Side-chain changes in a minibinder against ribosomal protein uS11

The target is the small ribosomal subunit protein uS11.

Target sequence: MAKEAARVRRRERKNITSGVAHVNSTFNNTMITITDAQGNAIAWSSAGAKGFKGSRKSTPFAAQIAAEDCAKKAQEHGMKSLEVEVCGPGSGRESALRALQAAGFMITSIRDVTPIPHNGCRPRKKRRV

Starting binder sequence: SMFEHFARLARIVFYSVKKRLGGLYEEELRALKRMLDRARTIDEVMEFMDKITALYEKWLAEQ

In silico complex, binder last:
Amino acid sequence: MAKEAARVRRRERKNITSGVAHVNSTFNNTMITITDAQGNAIAWSSAGAKGFKGSRKSTPFAAQIAAEDCAKKAQEHGMKSLEVEVCGPGSGRESALRALQAAGFMITSIRDVTPIPHNGCRPRKKRRV
Amino acid sequence: SMFEHFARLARIVFYSVKKRLGGLYEEELRALKRMLDRARTIDEVMEFMDKITALYEKWLAEQ
Repeated sequence: MAKEAARVRRRERKNITSGVAHVNSTFNNTMITITDAQGNAIAWSSAGAKGFKGSRKSTPFAAQIAAEDCAKKAQEHGMKSLEVEVCGPGSGRESALRALQAAGFMITSIRDVTPIPHNGCRPRKKRRV
Repeated sequence: SMFEHFARLARIVFYSVKKRLGGLYEEELRALKRMLDRARTIDEVMEFMDKITALYEKWLAEQ
């Protein structure tokens, strides 16, 4: 194994320096997925997969653990900077973001991409005929 | 919709896991794919994510 292999694992994509962190939360869980610029999943984790159960899956601590796990996996691919997209309610969004920053990522932008169902008053029920 | 957003990411993760596992755990992966394809709520998508992540971590620990 070459001397440089200790710094860079043979991951096929060892120079993936930027990507998007998708912080998806609900009242019941938090998951983190990191993709490259092309949308390929590089690393992912969730509070449930880390052994948290029930309401503990939606806590700030559970989100921190999931984000730390995901960050470690992404850093093995050489990732340095992230755009962050947060989606959904939940108390873990801020803790996940802080964990990504503490892991050493440069956060270049933060967006809330939660879709909003803006038709709370339905225009027409049967006018699509 | 938020469901469609979560489900799309879940599919991306599924295929990344399948590729990395290189033919291992195919029965488990098939069962998980059916779970995702039948999911109708965000909670069901998140259950899939918990399970696919756990399967992947099991495989990593075996490497």

All structures and outcomes described here are model predictions, and none comes from an experiment.

1. The first variant changes Glu47 to Asp in helix 3 of the starting binder, which serves as the initial reference. Glu47 has no stable contact with the target. Predicted binding after this change remains comparable. Asp47 only grazes target Lys57, suggesting that side-chain length matters little at this peripheral site. The reference keeps Glu47.

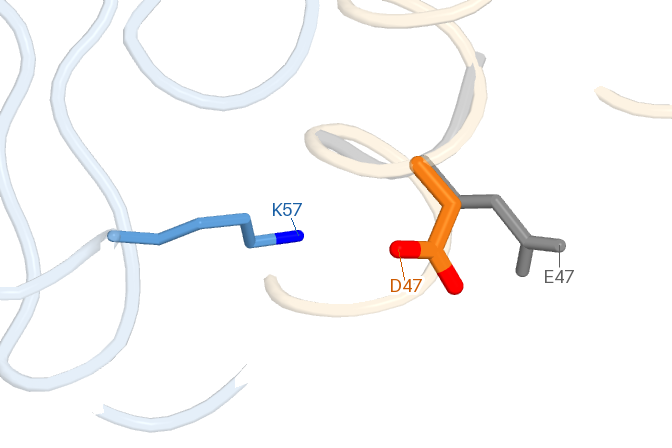
Binder Glu47 to Asp beside target Lys57, with the old side chain in gray, the new one in orange and the target in blue. These views use one predicted model apiece and draw its polar contacts as dashes; the text goes by what most predictions agree on, which may be fewer bonds.

2. This variant changes Ser16 to Trp in helix 1 and Leu60 to Gln in helix 3. Ser16 rests against target Trp44, while Leu60 makes no lasting contact. When both changes enter the reference, predicted binding is weakened. Trp16 lies against target Ala41 and Trp44 and hydrogen-bonds to the Ala41 backbone, and Gln60 remains unengaged. Binder Arg20, however, loses its hydrogen bonds to the backbone of target Ala41 and Ile42, along with its Trp44 contact. The bulky indole may displace a more useful neighbour. Neither change is kept.

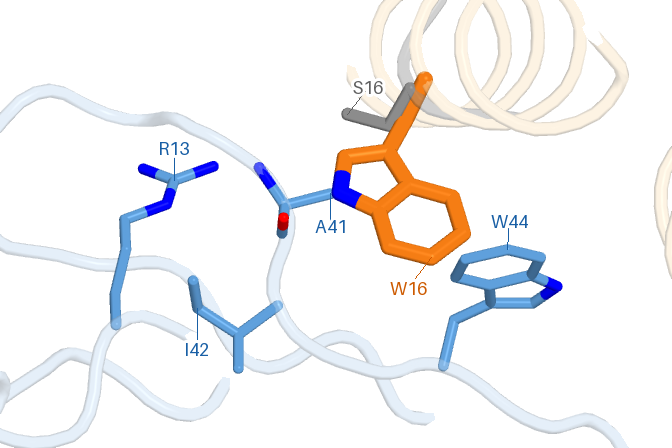
Binder Ser16 to Trp, with target Arg13, Ala41, Ile42 and Trp44.

3. Near the start of helix 1, the change is Met2 to Val. The methionine lies across target Cys87, Gly88, Pro89 and Pro115. Compared with the reference, the variant is predicted to bind more tightly. Val2 retains only Cys87, but binder Phe6, Leu9 and Ile42 gain contacts with target Met31, Thr33 and Thr26, respectively. In exchange, binder Phe6 leaves target Cys87, binder Ser16 leaves target Trp44, and binder Asp43 loses its hydrogen bond to target Asn28. The benefit may come from the binder settling differently on the target's strands. This variant becomes the reference.

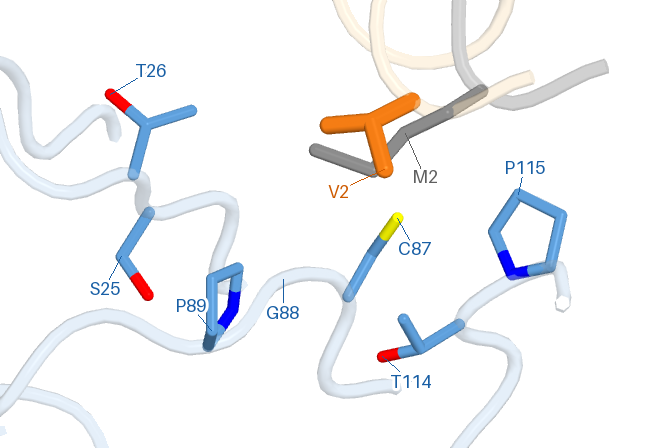
Binder Met2 to Val, with target residues including Cys87, Gly88, Pro89 and Pro115.

4. Phe6 to Trp in helix 1 is paired with Met46 to Leu in helix 3. Phe6 covers target Asn24, Ser25, Thr26 and Met31, and Met46 meets target Asn29 and Met31. The pair reduces predicted affinity. Both new residues keep the same partners, although binder Asp43 loses a hydrogen bond to target Asn29. A larger ring and a branched chain may fit less well around Met31, but their effects cannot be separated. The reference is unchanged.

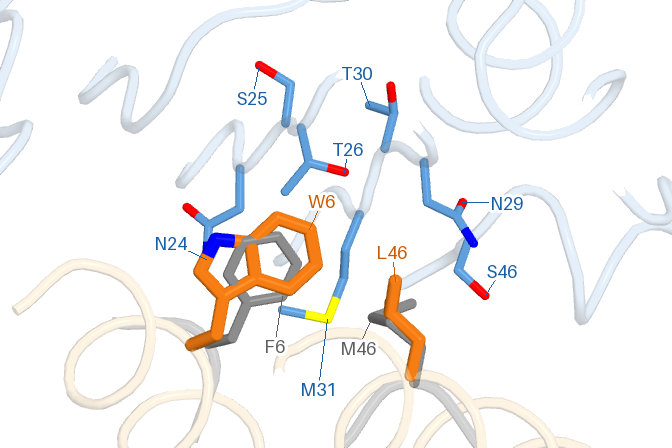
Binder Phe6 to Trp and Met46 to Leu, with target residues including Asn24, Thr26, Asn29 and Met31.

5. Here Phe6 to Glu accompanies Asp50 to Asn. The Phe6 ring sits on target Asn24, Ser25, Thr26 and Met31, while Asp50, in helix 3, hydrogen-bonds to target Ser46 and touches Gly48. Modelled binding deteriorates after these changes. Glu6 keeps only Asn24, and Asn50 has no persistent partner. Binder Leu9 also leaves target Thr33, and binder Asp43 loses its bond to target Asn29. Placing a charge where a nonpolar ring lay could be costly, as could removing the carboxylate that accepted a hydrogen bond. Both changes are dropped.

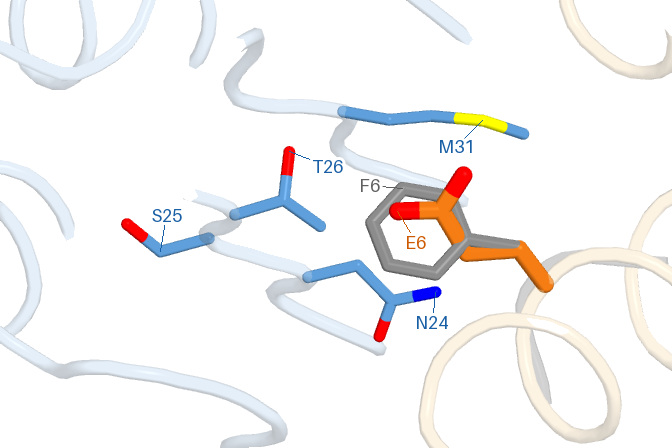
Binder Phe6 to Glu, with target Asn24, Ser25, Thr26 and Met31.

6. The single change Ile12 to Thr falls in helix 1, where the isoleucine touches Asn40 and Ala41 in a target loop. When it is introduced into the reference, computed binding is weakened. Thr12 keeps both partners, but contacts shift elsewhere. Binder Phe6 and Ser16 regain target Cys87 and Trp44, binder Leu9 and Met49 lose target Thr33 and Trp44, and binder Asp43 moves its hydrogen bond from target Asn29 to Asn28. These exchanges do not clearly explain the result. The reference keeps Ile12.

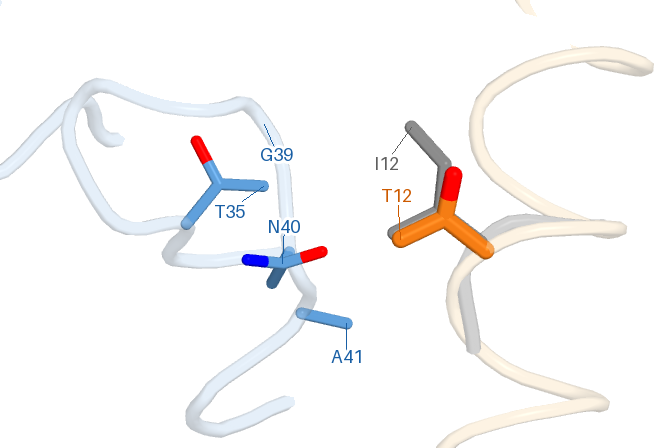
Binder Ile12 to Thr, with target Thr35, Gly39, Asn40 and Ala41.

7. Leu9 to Asn in helix 1 is combined with Thr53 to Leu in helix 3. Leu9 sits among target His22, Met31 and Thr33, and Thr53 hydrogen-bonds to target Trp44. Against the reference, this variant is predicted to bind far more weakly. Asn9 only brushes target His22 and Asn24, while Leu53 touches target Trp44, Ser45 and Ala49 without the hydrogen bond. Binder Met49 also leaves Trp44, and binder Asp43 loses its bond to target Asn29. Loss of nonpolar packing at position 9 is a plausible cause, though the added bulk at 53 may contribute. Neither change is retained.

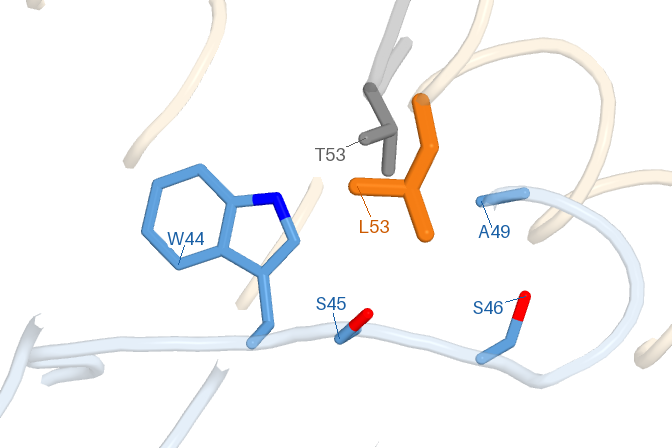
Binder Thr53 to Leu, with target Trp44, Ser45, Ser46 and Ala49.

8. The changes are Arg20 to Met in helix 1 and Tyr56 to Arg in helix 3. Arg20 hydrogen-bonds to the backbone of target Ala41 and Ile42, and Tyr56 leans on target Trp44. Together the substitutions reduce expected affinity. Arg56 still reaches Trp44, but Met20 finds no stable contact. A methionine side chain cannot donate hydrogen bonds to backbone carbonyls, which probably accounts for part of the loss, although removing the tyrosine ring may also matter. The reference stands.

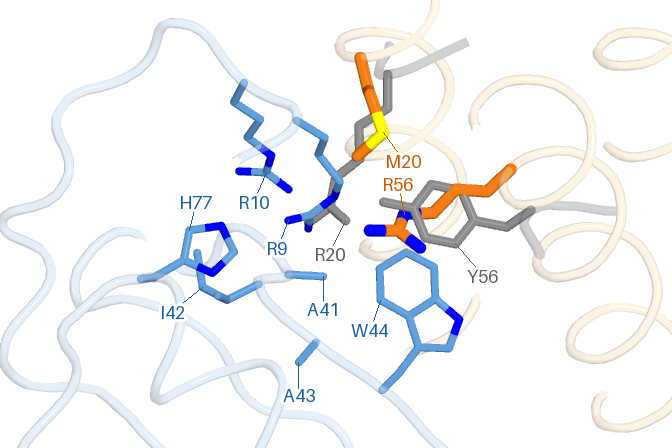
Binder Arg20 to Met and Tyr56 to Arg, with target residues including Ala41, Ile42 and Trp44.

9. Glu57 to Asp shortens an acidic side chain in helix 3 that only just reaches target Lys73. Predicted binding after the change remains comparable. Asp57 has no consistent contact with the target, and so marginal an interaction apparently costs little to lose. The reference keeps Glu57.

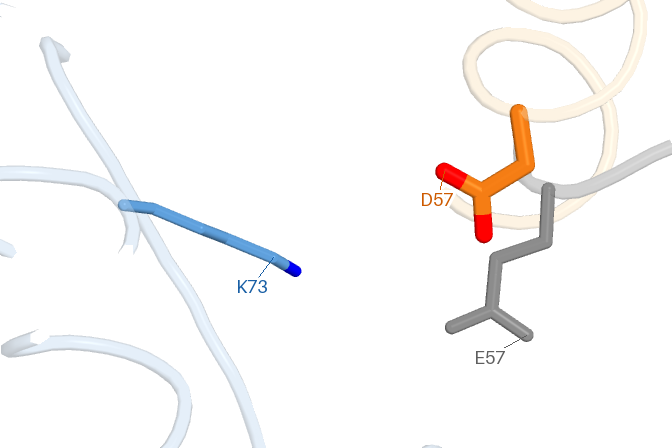
Binder Glu57 to Asp, with target Lys73.

10. Ile12 to Thr and Glu57 to Asp are now made together. In the reference, Ile12 touches target Asn40 and Ala41, and Glu57 grazes target Lys73. When the pair is introduced, predicted binding is improved. Thr12 keeps its loop contacts, and Asp57 forms a salt bridge with Lys73 despite lying near the like-charged target Asp69. Binder Asp50 gains a hydrogen bond to the backbone of target Gly48, and binder Phe6 and Ser16 regain target Cys87 and Trp44. Binder Leu9 loses target Met31 and Thr33, and binder Met49 loses Trp44. Since Thr12 alone is unfavorable and Asp57 alone is neutral, the gain belongs to the combination, perhaps through a small shift that lets the salt bridge form. This variant becomes the reference, carrying Val2, Thr12 and Asp57.

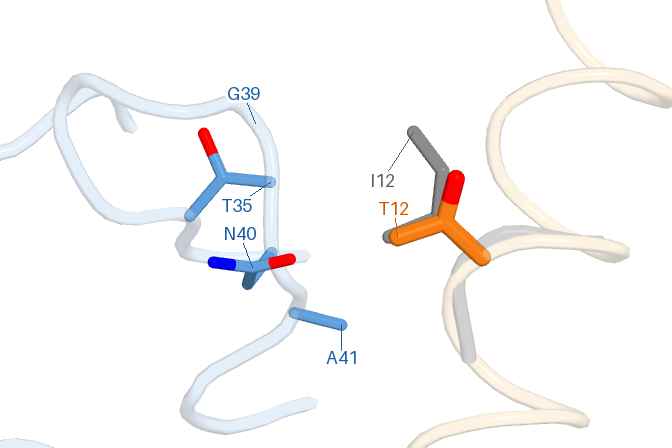
Binder Ile12 to Thr in the paired variant, with target Thr35, Gly39, Asn40 and Ala41.

11. Met49 to Gln alters a helix 3 residue that rests on target Met31. The variant and the reference are predicted to bind about equally well. Gln49 preserves the contact, suggesting that a flexible side chain of similar length suffices here even with a polar tip. Met49 stays in the reference.

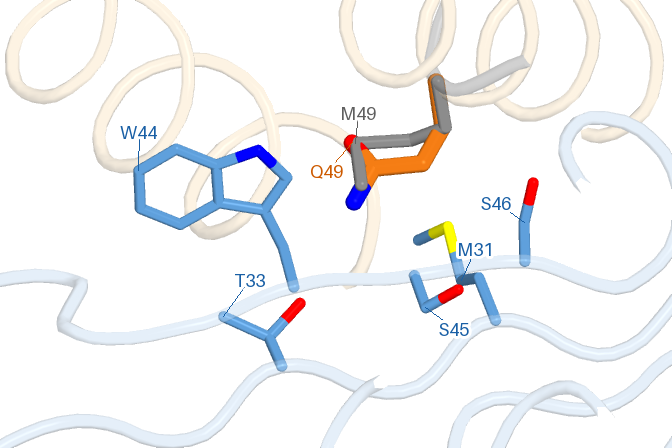
Binder Met49 to Gln, with target residues including Met31, Thr33 and Trp44.

12. Val17 to Ile and Arg20 to Gln both fall in helix 1. Each original residue touches target Trp44, and Arg20 also hydrogen-bonds to target His77 and the backbone of target Ile42. The double substitution lowers computed affinity. Ile17 stays on Trp44, whereas Gln20 merely skims it and makes neither hydrogen bond. As in variant 8, the long reach and multiple donors of arginine appear valuable, although neither variant changes it alone. Both changes are set aside.

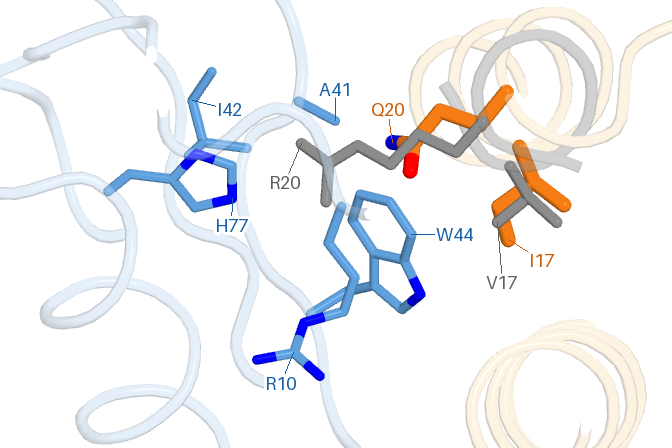
Binder Arg20 to Gln and Val17 to Ile, with target residues including Ile42, Trp44 and His77.

13. Also in helix 1, Val2 to Trp is paired with Thr12 to Tyr. Val2 touches target Pro115, and Thr12 lies against target Asn40 and Ala41. Modelled binding deteriorates with these changes. Trp2 spreads over target Gly88, Pro89, Thr114 and Pro115 and hydrogen-bonds to the Pro115 backbone, but Tyr12 makes only glancing contact with target Gly39 and Ala41. Tyrosine may be too large to sit closely on this loop, and variant 3 already shows that more contacts at position 2 need not help. The reference is retained.

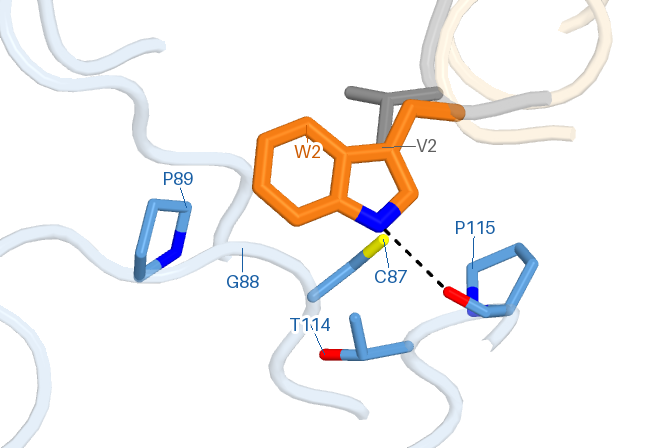
Binder Val2 to Trp, with target Cys87, Gly88, Pro89, Thr114 and Pro115.

14. This variant combines Phe6 to Thr with Val13 to Tyr, two turns apart on helix 1. Phe6 contacts target Asn24, Ser25, Thr26 and Cys87, and Val13 abuts target Trp44. When both enter the reference, predicted binding is greatly weakened. The binder can no longer be placed reliably on the target, so no new contacts can be described. Tyrosine might crowd Trp44, and threonine might offer too little nonpolar surface, but both ideas are conjecture. Neither change is carried forward.

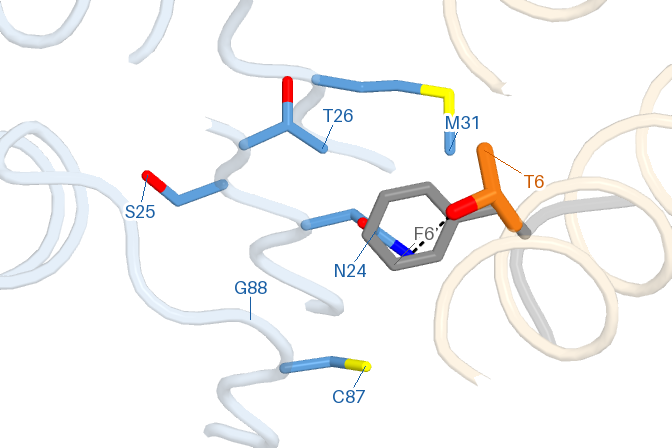
Binder Phe6 to Thr, with target residues including Asn24, Ser25, Thr26 and Cys87.

15. Asp50 to Glu lengthens an acidic side chain in helix 3. Asp50 hydrogen-bonds to target Asn29, Ser46 and the Gly48 backbone, rests on Gly48, and forms a salt bridge with target Lys57. Set against the reference, the variant is expected to bind about as well. Glu50 keeps only the packing against Gly48. Binder Val2 gains target Gly88 and binder His5 gains target Val113 and Pro115, while binder Phe6 leaves target Cys87 and binder Ser16 and Thr53 leave target Trp44. The gains may offset the losses, or the polar network may contribute less than its extent suggests. Asp50 is kept.

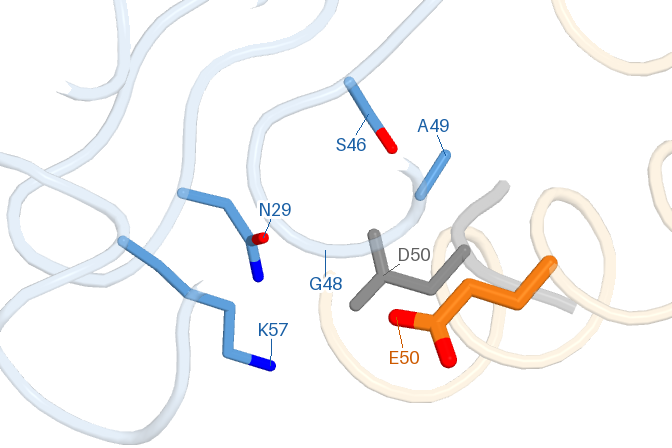
Binder Asp50 to Glu, with target Asn29, Ser46, Gly48, Ala49 and Lys57.

16. In helix 3 of the binder, Ile42 to Phe replaces a side chain that touches target Thr26. The substitution sharply reduces predicted affinity. Phe42 makes no sustained target contact, and binder Asp50 loses its hydrogen bond to the backbone of target Gly48. These losses seem too modest to explain so large an effect, and the ring may also disturb the packing of the binder's own helices. The reference keeps its isoleucine.

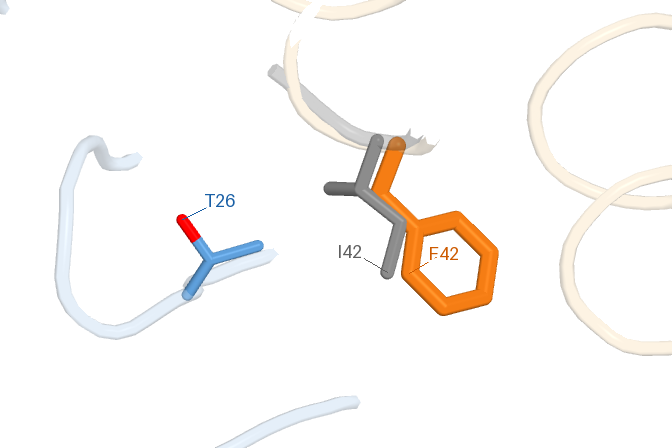
Binder Ile42 to Phe, with target Thr26.

17. Val2 to Met restores a starting residue in helix 1, alongside Phe6 to Val. Val2 touches target Pro115, and Phe6 covers target Asn24, Ser25, Thr26 and Cys87. Predicted binding improves after these changes. Met2 reaches target Cys87, Gly88 and Pro115, while Val6 sits on target Asn24 and Met31. Binder Leu9 regains Met31 and binder Val13 gains target Ala41, although binder Arg20 now approaches the like-charged target Arg13. Because valine is preferred at position 2 when Phe6 is present, these neighbours may work best with one larger and one smaller side chain. Neither change can be credited alone, and both are adopted.

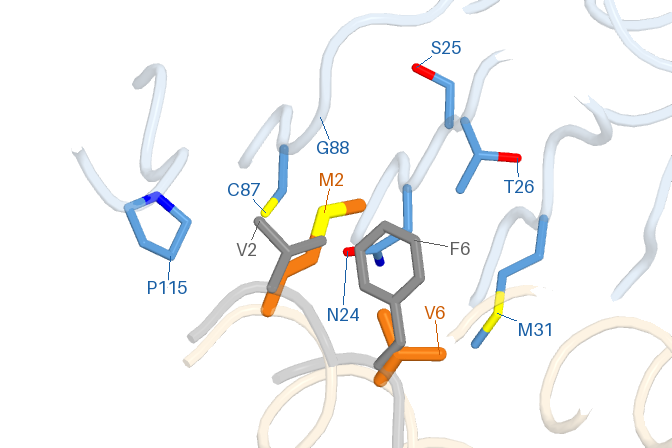
Binder Phe6 to Val and Val2 to Met, with target residues including Asn24, Met31, Cys87 and Pro115.

Variant 17 is the best design overall, with a confidently modelled interface and far better predicted binding than the starting binder. Its net changes are Phe6 to Val, Ile12 to Thr and Glu57 to Asp.

Final binder sequence: SMFEHVARLARTVFYSVKKRLGGLYEEELRALKRMLDRARTIDEVMEFMDKITALYDKWLAEQ

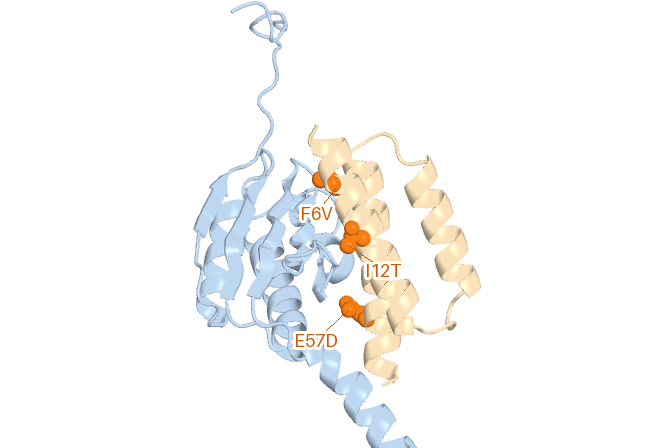
The whole final complex, with the target in pale blue, the binder in pale orange and the side chains that differ from the start as orange spheres.

The predictions favor a binder that lays nonpolar side chains of moderate size across the target's strands. Binder Val6, Leu9, Ile42, Met46 and Met49 cover the surface formed by target His22, Asn24, Thr26 and Met31, with glutamine tolerated at 49. Binder Val13, Ser16, Val17, Thr53 and Tyr56 surround target Trp44. Some choices are favored as pairs: Met2 with Val6 near target Cys87 and Asn24, and Thr12 with Asp57, which face target Ala41 and Lys73, respectively.

Among the polar contacts, the predictions favor keeping binder Arg20 to donate hydrogen bonds to the backbone of target Ala41 and Ile42. Binder Asp43 bonds to target Thr26 and Asn28, though it is never varied, and either acidic residue serves at binder position 50. The clearest single change to avoid is phenylalanine at binder position 42. On the less direct evidence of paired changes, the predictions also disfavor polar residues at binder positions 6 and 9, tryptophan at 2, 6 or 16, and tyrosine at 12 or 13.